# Minibinder variants against an archaeal NADPH-dependent F420 reductase

The target was an archaeal NADPH-dependent F420 reductase, or possibly one domain of it.

Target sequence: MIKSLRIALVGGTGHQGPGLALRWALAGHEVFIGSRRAEKAERVAGELSEALRPIGVQYEFGHGVNPDVVAKADVIVFTIPFGGVRATCEGLRDQIRPGAVVVSPVVPMRKADFGLIADLPEEGSAAELIAALLPQAKVVGAFHTVSAGLLKDIPKPIEGDVVVCGDDEEAKRLVMGLVEDIPNLRPLDGGPLAYSRVLEALTPLLITMGKRLGNPNLGIKFI

Starting minibinder, 88 residues: MSEDRREARRLIREARRYARRFRRFIREITDPEYRREAQRLLAELEEDIERLRRNRNESNAERVGVVIYRMRVLFRRYKRSRRERRRR

Predicted complex (target, then binder):
């Protein structure tokens, strides 16, 4: 049997969640769309299933309120804005089991005159804040630098690198596999979780440069 | 319209080239589940190429693209599974 994972997208109805959901559905994973509102999770899950039908894919997304979907998952992805991180961690603490893999693509940023700039928390990064609030979890930073627009533009492959940061080697390898499940992304081991701050800070630069250069889908690639 | 026919012919040639490469890859697969899935995807690709050849529309072109995408996913997963086995 080709191995599949149960993946919960916390706040999966927002900007970042749908693209990852579609890509991992195409890879054969069991994807659950989480939201604070059950009816919104159901509606977006249905919309994503409908988006796959024209390209010949029959797929049903799981859905529910965030606590329900995280309870079922092998991997939990925090597709939420930074402002929601503390409340989300507090609300899900009892449903996230010891040793659960939690992926943070969270990017703390603010507007400035020239564009977007990093606004990293006192803990160093959003990923490190999540780890402090969920000490039972194996937190991995990833997917900060992949355009939500490109992720949703199925079935086109995406060129670029995804730096994966984490302190647990097996959790990091699992998440690097999830990067490889999205052709043609390349995972790179970024070392300890603390290096997530670099990737979180890079995203606002990419967005700002993208507007200036007329490319809303800038990514990174190491040579 | 003439551009659409040229694009369909280009896609068919590229997809047939990919099908030939993928057939060689299948010979290297040792895991039975991966081999069965790879064979299924190749058969689906060949069917979709013929459908596109007979009816050159965007929907048929997209179906070819999706099958190739799924084949790329399978290839990457198989290669990863082989690396993980060698690490044991």
């Amino acid at each position: 049997m080709i191995k599949s994972l149960r993946i919960a997208l916390v706040g999966g109805t927002g900007h970042q969640g749908p693209g990852l959901a579609l890509r991992w559905a195409l890879a054969g994973h069991e994807v659950f769309i989480g939201s604070r509102r059950a009816e919104k999770a159901e509606r977006v899950a249905g919309e994503l299933s409908e988006a796959l039908r024209p390209i010949g894919v029959q797929y049903e997304f799981g859905h529910g309120v965030n606590p329900d979907v995280v309870a079922k998952a092998d991997v939990i992805v925090f597709t939420i804005p930074f402002g929601g991180v503390r409340a989300t961690c507090e609300g899900l603490r009892d449903q996230i089991r010891p040793g659960a893999v939690v992926v943070s693509p969270v990017v703390p940023m603010r507007k400035a005159d020239f564009g977007l700039i990093a606004d990293l928390p006192e803990e160093g990064s959003a990923a490190e804040l999540i780890a402090a609030l969920l000490p039972q979890a194996k937190v991995v930073g990833a997917f900060h630098t992949v355009s939500a627009g490109l992720l949703k533009d199925i079935p086109k492959p995406i060129e670029g690198d995804v730096v994966v940061c984490g302190d647990d080697e097996e959790a990091k390898r699992l998440v690097m596999g999830l990067v490889e499940d999205i052709p043609n992304l390349r995972p790179l081991d970024g070392g300890p979780l603390a290096y997530s701050r670099v990737l979180e800070a890079l995203t606002p630069l990419l967005i700002t440069m993208g507007k200036r250069l007329g490319n809303p889908n800038l990514g990174i690639k190491f040579i | 319209m003439s551009e659409d026919r040229r694009e369909a012919r280009r896609l068919i040639r590229e997809a047939r080239r990919y099908a030939r490469r993928f057939r060689r890859f299948i010979r290297e697969i040792t895991d039975p589940e991966y081999r069965r899935e790879a064979q299924r995807l190749l058969a689906e690709l060949e069917e979709d190429i013929e459908r596109l050849r007979r009816n050159r529309n965007e929907s048929n072109a997209e179906r070819v693209g999706v099958v190739i995408y799924r084949m790329r996913v399978l290839f990457r997963r198989y290669k990863r599974s082989r690396r993980e086995r060698r690490r044991r």

The site on the target combined helices and loops. It included a largely nonpolar surface (L26, A27, I55, V57, P155, P183), the N-terminal M1 and I2, the acidic pair E180 and D181, and the basic R23 and R173. The starting binder faced it mainly with helix 3, while helix 2 met the target's N-terminus.

All structures and changes in binding described here were computed, not measured. Each variant was built on, and compared with, the best design up to that point, called the template. Substitutions always refer to the binder.

## 1. Y69R/R80Y

With Y69R/R80Y, the binder was predicted to hold the target far less avidly. In the template, Y69 hydrogen-bonded to target R23 and lay against target R23, L26, P155 and P183. Further along helix 3, R80 formed salt bridges with target E180 and D181.

The variant could not be placed reliably, so its contacts were unknown. A charge on the nonpolar surface or the lost charge beside the acidic pair could each have been responsible. The starting design remained the template.

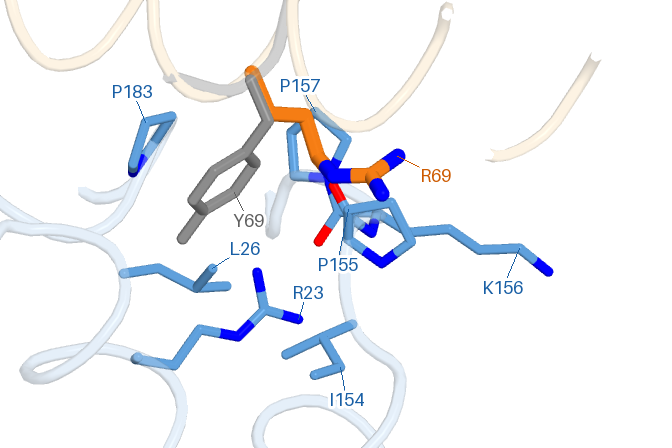
Y69R laid onto the template's pose, with the old side chain gray, the new one orange, and target residues including R23, L26, P155 and P183 blue. Throughout, dashed lines are the polar contacts of just the one model drawn; a bond that most other predictions lack is treated as absent in the text.

## 2. R77Y/R83Y

R77Y/R83Y made predicted binding deteriorate sharply. Binder R77 had hydrogen-bonded to the backbone of target K3 and A27 and paired with target D181, while binder R83 had paired with target E180. No dependable pose emerged with the tyrosines. A ring may have been too bulky at 77, or removing both charges near the acidic pair may have cost too much. Neither substitution was kept.

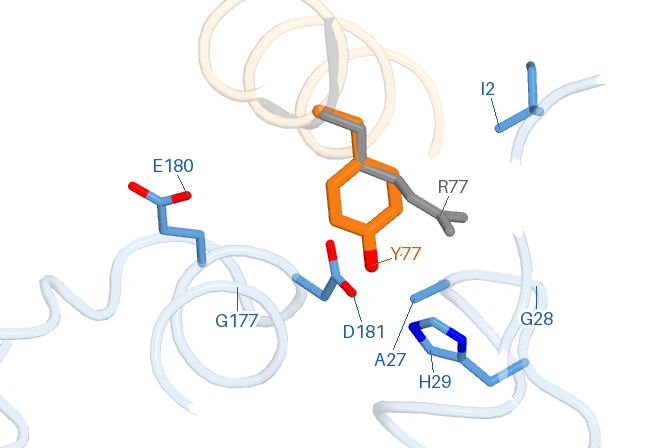
R77Y laid onto the template's pose, near target A27, G28, H29 and D181.

## 3. T30D/S59Q

When T30D/S59Q was modeled, the complex was stabilized. Binder position 30, in a loop, made no lasting contact as either threonine or aspartate. S59 in helix 3 had made none either, but the longer glutamine reached target P54, resting against it and hydrogen-bonding to its backbone. That added reach was the likelier explanation, although an indirect effect of D30 could not be excluded. Both substitutions entered the template.

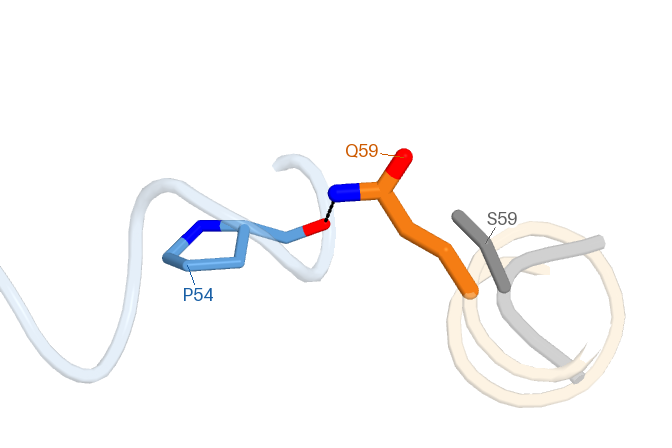
S59Q beside target P54.

## 4. R72T/R77I

Computationally, the binder carrying R72T/R77I bound much less favorably than the template. Binder R72 had leaned on target P183, and binder R77 had touched target D181 and hydrogen-bonded to the backbone of target K3 and A27. The variant's placement was uncertain. Threonine and isoleucine both branch close to the backbone, and they may have fitted these helical positions poorly, with threonine also too short to cover the proline. The template was unchanged.

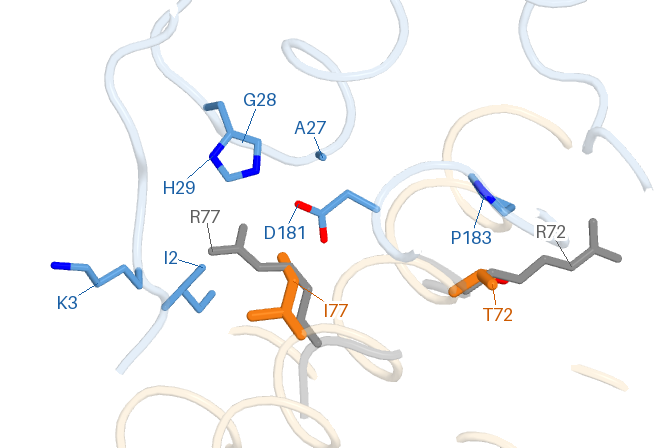
R77I and R72T, with target residues including K3, A27, D181 and P183.

## 5. E62I/Y69L

Put simply, E62I/Y69L made the binder stick less tightly in the prediction. Binder position 62 touched target I55 before and after. L69, however, kept only target P183, giving up the tyrosine's hydrogen bond to target R23 and its packing against target R23, L26 and P155.

Elsewhere, binder V66 lost target P155 and binder R76 lost target E180, though binder V73 gained target D181. Leucine seemed unable to span the surface that the ring and its hydroxyl had covered. The variant was dropped.

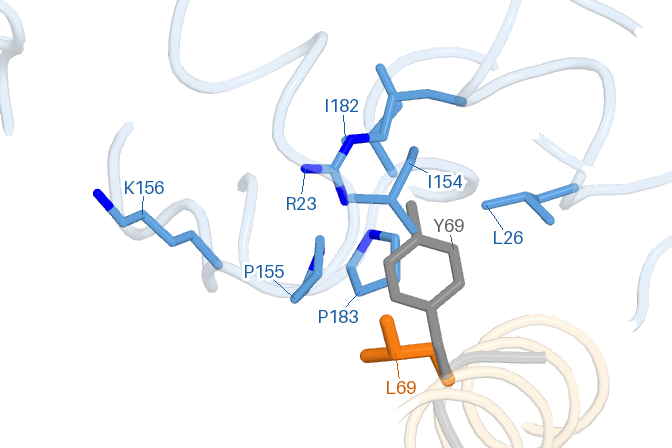
Y69L among target R23, L26, P155 and P183.

## 6. Q59W/R80Y

The Q59W/R80Y variant looked like a far worse binder in the model. It replaced binder Q59, which hydrogen-bonded to the backbone of target P54, and binder R80, which bonded to the backbone of target G177 and paired with target E180 and D181. No trustworthy pose was found. R80Y had now appeared in two large losses, suggesting that the acidic pair favored a cation there, though the bulky tryptophan may also have hurt. The template stayed as it was.

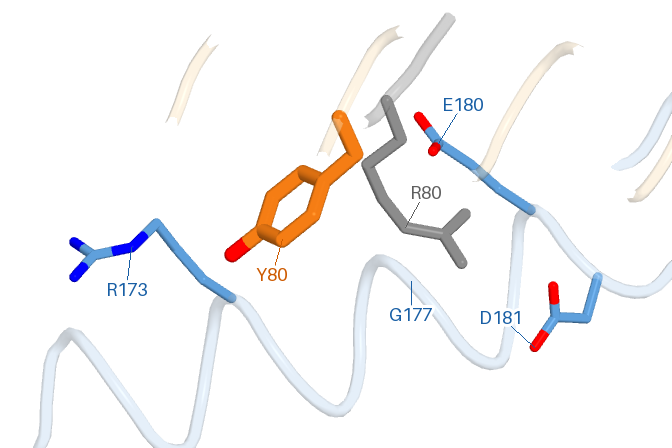
R80Y with target R173, G177, E180 and D181.

## 7. E62K/R77S

With E62K/R77S, the binder was expected to bind far more avidly. K62 kept the glutamate's contact with target I55 and also reached target P155. S77 made no persistent contact, surrendering the arginine's hold on target K3, A27 and D181.

Neighboring contacts shifted too. Binder V66 gained target V57, and binder Y69 exchanged its earlier hydrogen bond to target R23 for bonds to the backbone of target R23 and D181. Binder E33 lost its bond to target M1, and binder R76 left target P183.

A small residue at 77 may have let helix 3 settle in a way that arginine, tyrosine and isoleucine did not, but its effect could not be separated from that of the lysine. This variant became the template.

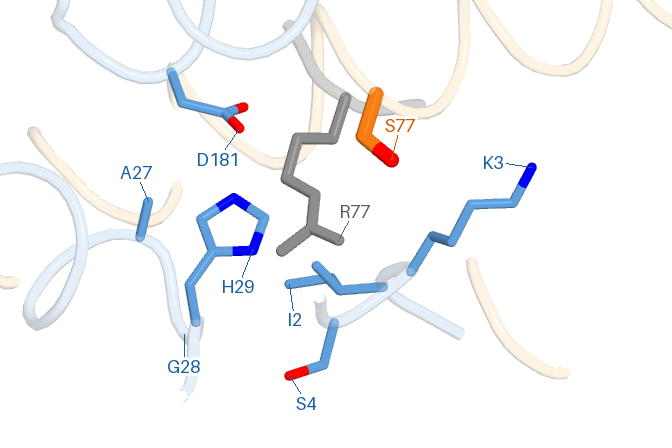
R77S near target K3, A27, G28 and D181.

## 8. R63I/R82L

Under R63I/R82L, predicted binding held about steady. Binder R63 had rested on target I55 and G56, and isoleucine retained only I55. Binder position 82, also in helix 3, had no regular contact in either form. Nonpolar contact with target I55 apparently served about as well as the arginine had. Neither substitution was carried forward.

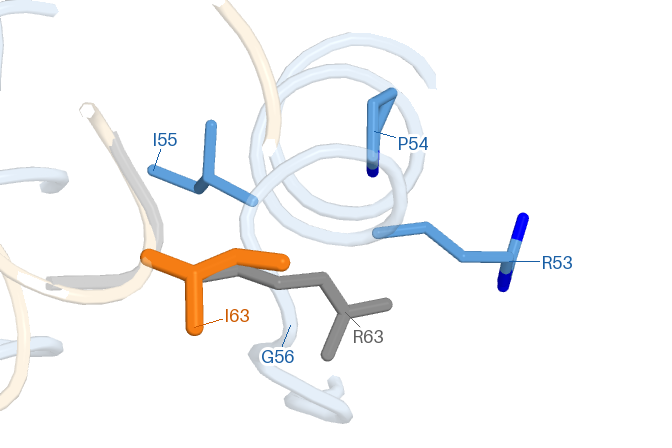
R63I beside target R53, P54, I55 and G56.

## 9. G65M/Y69E

Modeling G65M/Y69E left the complex greatly destabilized. Binder G65 had only grazed target P155, whereas binder Y69 had covered target R23, L26, P155 and P183 while bonding to the target backbone. The variant had no reliable pose. Glutamate would have brought a charge onto a largely nonpolar surface near target D181, and methionine may have crowded target P155. The template was retained.

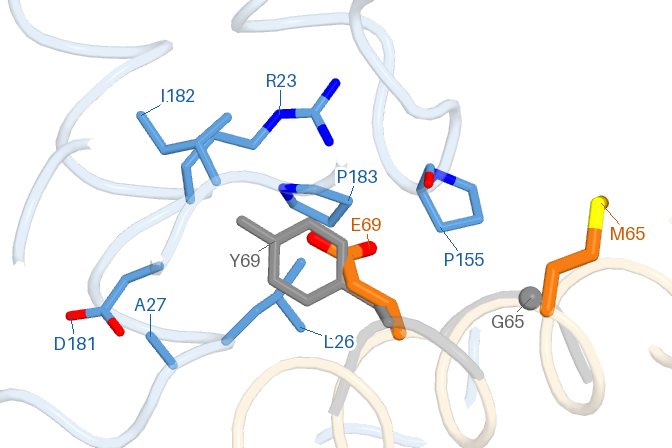
Y69E and G65M, with target residues including R23, L26, P155 and D181.

## 10. R56L/R63I

By computation, the binder carrying R56L/R63I bound comparably to the template. Binder position 56, in a loop, did not steadily engage the target before or after. I63 again kept target I55 and lost target G56. A similar result with a different partner substitution strengthened the inference that position 63 did not need its positive charge. The template did not change.

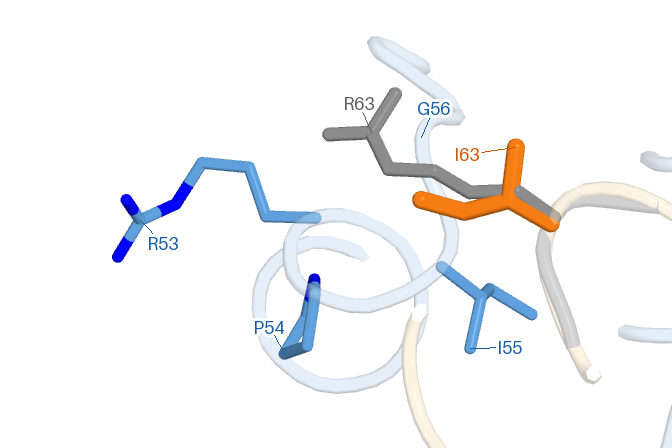
R63I with target residues R53 through G56.

## 11. R63E/R80Q

In short, R63E/R80Q was predicted to make the binder stick far less tightly. In the template, R63 lay on target I55 and G56, while R80 touched target G177 and formed salt bridges with target E180 and D181. The new contacts could not be established.

Glutamine can hydrogen-bond but, like tyrosine, cannot supply the charge for a salt bridge, which fitted the earlier losses involving position 80. A glutamate beside the nonpolar target I55 may have added to the damage. The variant was set aside.

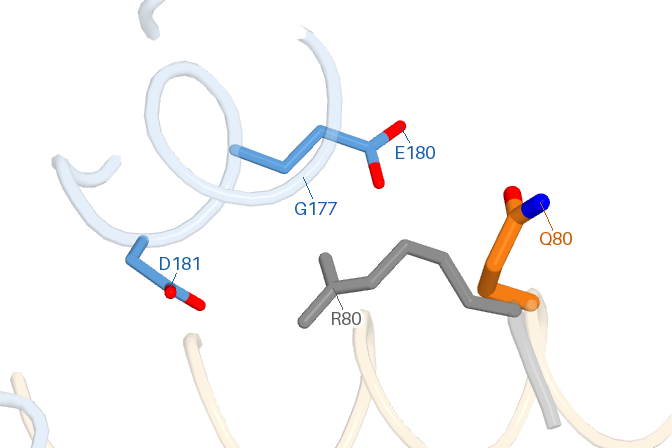
R80Q laid onto the template's pose, with target G177, E180 and D181.

## 12. Y69L/L74P

The modeled Y69L/L74P variant looked like a much poorer binder than the template. It removed the broadly packed, hydrogen-bonded Y69 together with L74, which had touched target I2, and it yielded no convincing pose. Y69L had already accompanied a milder loss in variant 5. Proline lacks the backbone NH that a helix relies on, so it plausibly made matters worse by distorting helix 3. Both substitutions were discarded.

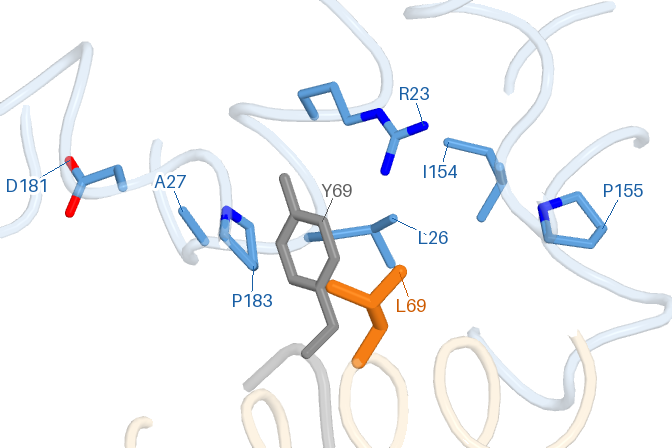
Y69L with target residues including R23, L26, D181 and P183.

## 13. L74R/R87H

With L74R/R87H, the binder was predicted to bind less avidly. R74 only brushed target M1, I2, L26, A27 and G28, where leucine had packed against target I2. H87 had no sustained contact, ending both the packing and the like-charge proximity between binder R87 and target R173.

Binder R70 lost its hydrogen bond to the backbone of target L26, and binder R72 and R80 lost target P183 and G177, respectively. New contacts from binder E37, R63 and R76 evidently did not compensate. A charged residue probably suited target I2 less well than leucine, though R87H may have contributed. The template was kept.

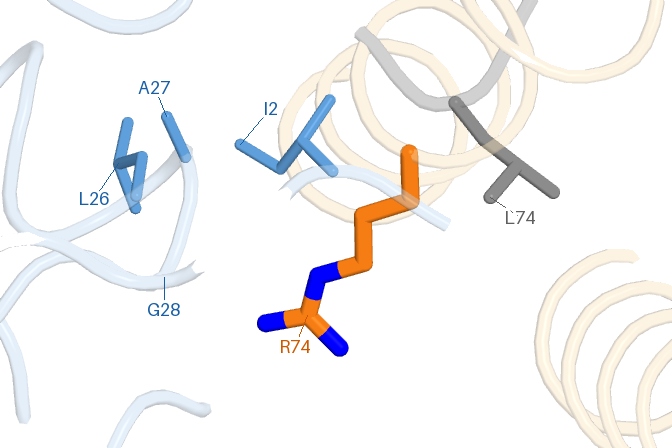
L74R near target I2, L26, A27 and G28.

## 14. R63Q/L74W

R63Q/L74W caused computed binding to deteriorate steeply. Q63 kept target I55 and lost target G56, as the tolerated isoleucine had, while W74 made only glancing contact with target M1 and I2. Binder E37 and V73 gained contacts at the target's N-terminus, but binder R70 again lost its bond to target L26.

This pointed, without proof, to position 74, where both larger side chains had failed to reproduce leucine's packing. The variant was not adopted.

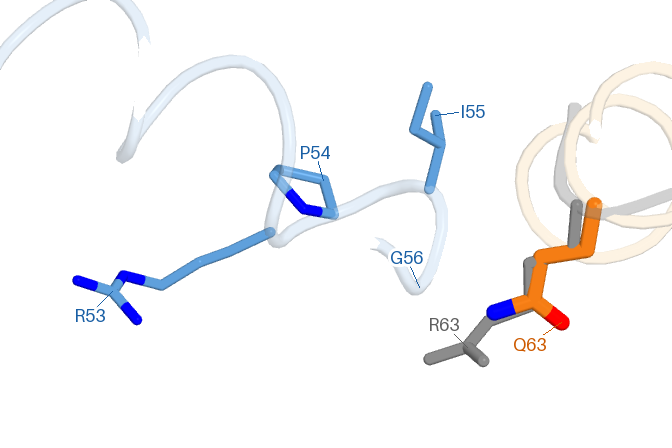
R63Q beside target R53, P54, I55 and G56.

## 15. K62R/R70K

When K62R/R70K was modeled, the complex was strongly destabilized. R62 kept target I55 and gained a hydrogen bond to the backbone of target I154, but lost target P155. K70 merely skimmed target L26 and V57, without the arginine's bond to the L26 backbone. Binder V66 also lost target V57.

Both substitutions preserved charge, so side-chain shape and hydrogen-bonding geometry probably mattered at one or both positions. These modest contact changes only partly explained so large a loss. The template stood.

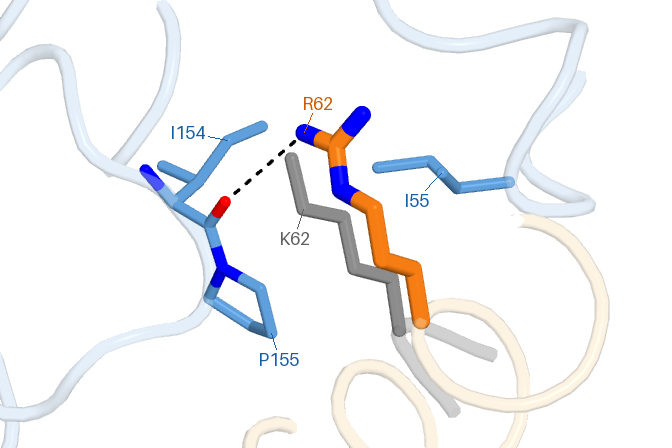
K62R with target I55, I154 and P155.

## The best design

Variant 7 was the best overall, carrying T30D/S59Q/E62K/R77S relative to the start. It was predicted to bind far better than the starting design, and its interface was modeled with confidence.

Final sequence: MSEDRREARRLIREARRYARRFRRFIREIDDPEYRREAQRLLAELEEDIERLRRNRNEQNAKRVGVVIYRMRVLFRSYKRSRRERRRR

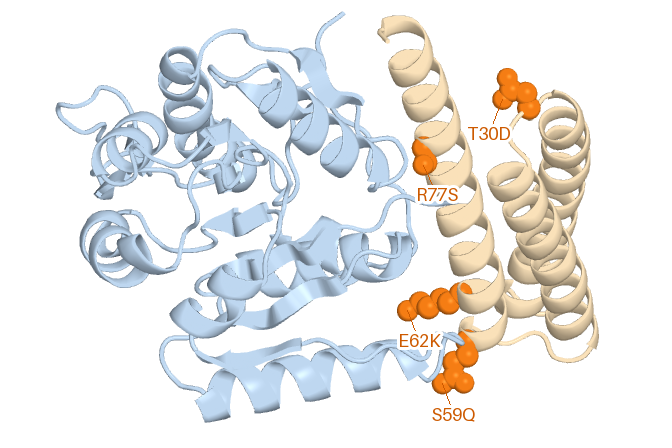
The final complex, with the target pale blue, the binder pale orange, and the side chains that differ from the start as orange spheres.

## What this target wants from a binder

The predictions favored an interface carried by binder helix 3, although paired substitutions left each positional preference an inference. At its center they favored tyrosine at 69, covering target L26, P155 and P183 while hydrogen-bonding to the backbone of target R23 and D181. Binder V66 and V73, never varied, extended the nonpolar contact, and leucine at 74 suited target I2. Opposite target E180 and D181, they favored arginine at 80, supported by binder R83.

Toward target P54 and I55, the favored binder residues were glutamine at 59 and lysine at 62, with arginine at 70 reaching the backbone of target L26. Binder position 63 accepted arginine or isoleucine, and the best design had a small serine at 77 despite the contacts this gave up.

The predictions disfavored variants with leucine or a charged residue at 69, a neutral residue at 80, a bulky hydrophobic residue at 77, or proline, arginine or tryptophan at 74. Even exchanging lysine and arginine between 62 and 70 was predicted to be costly.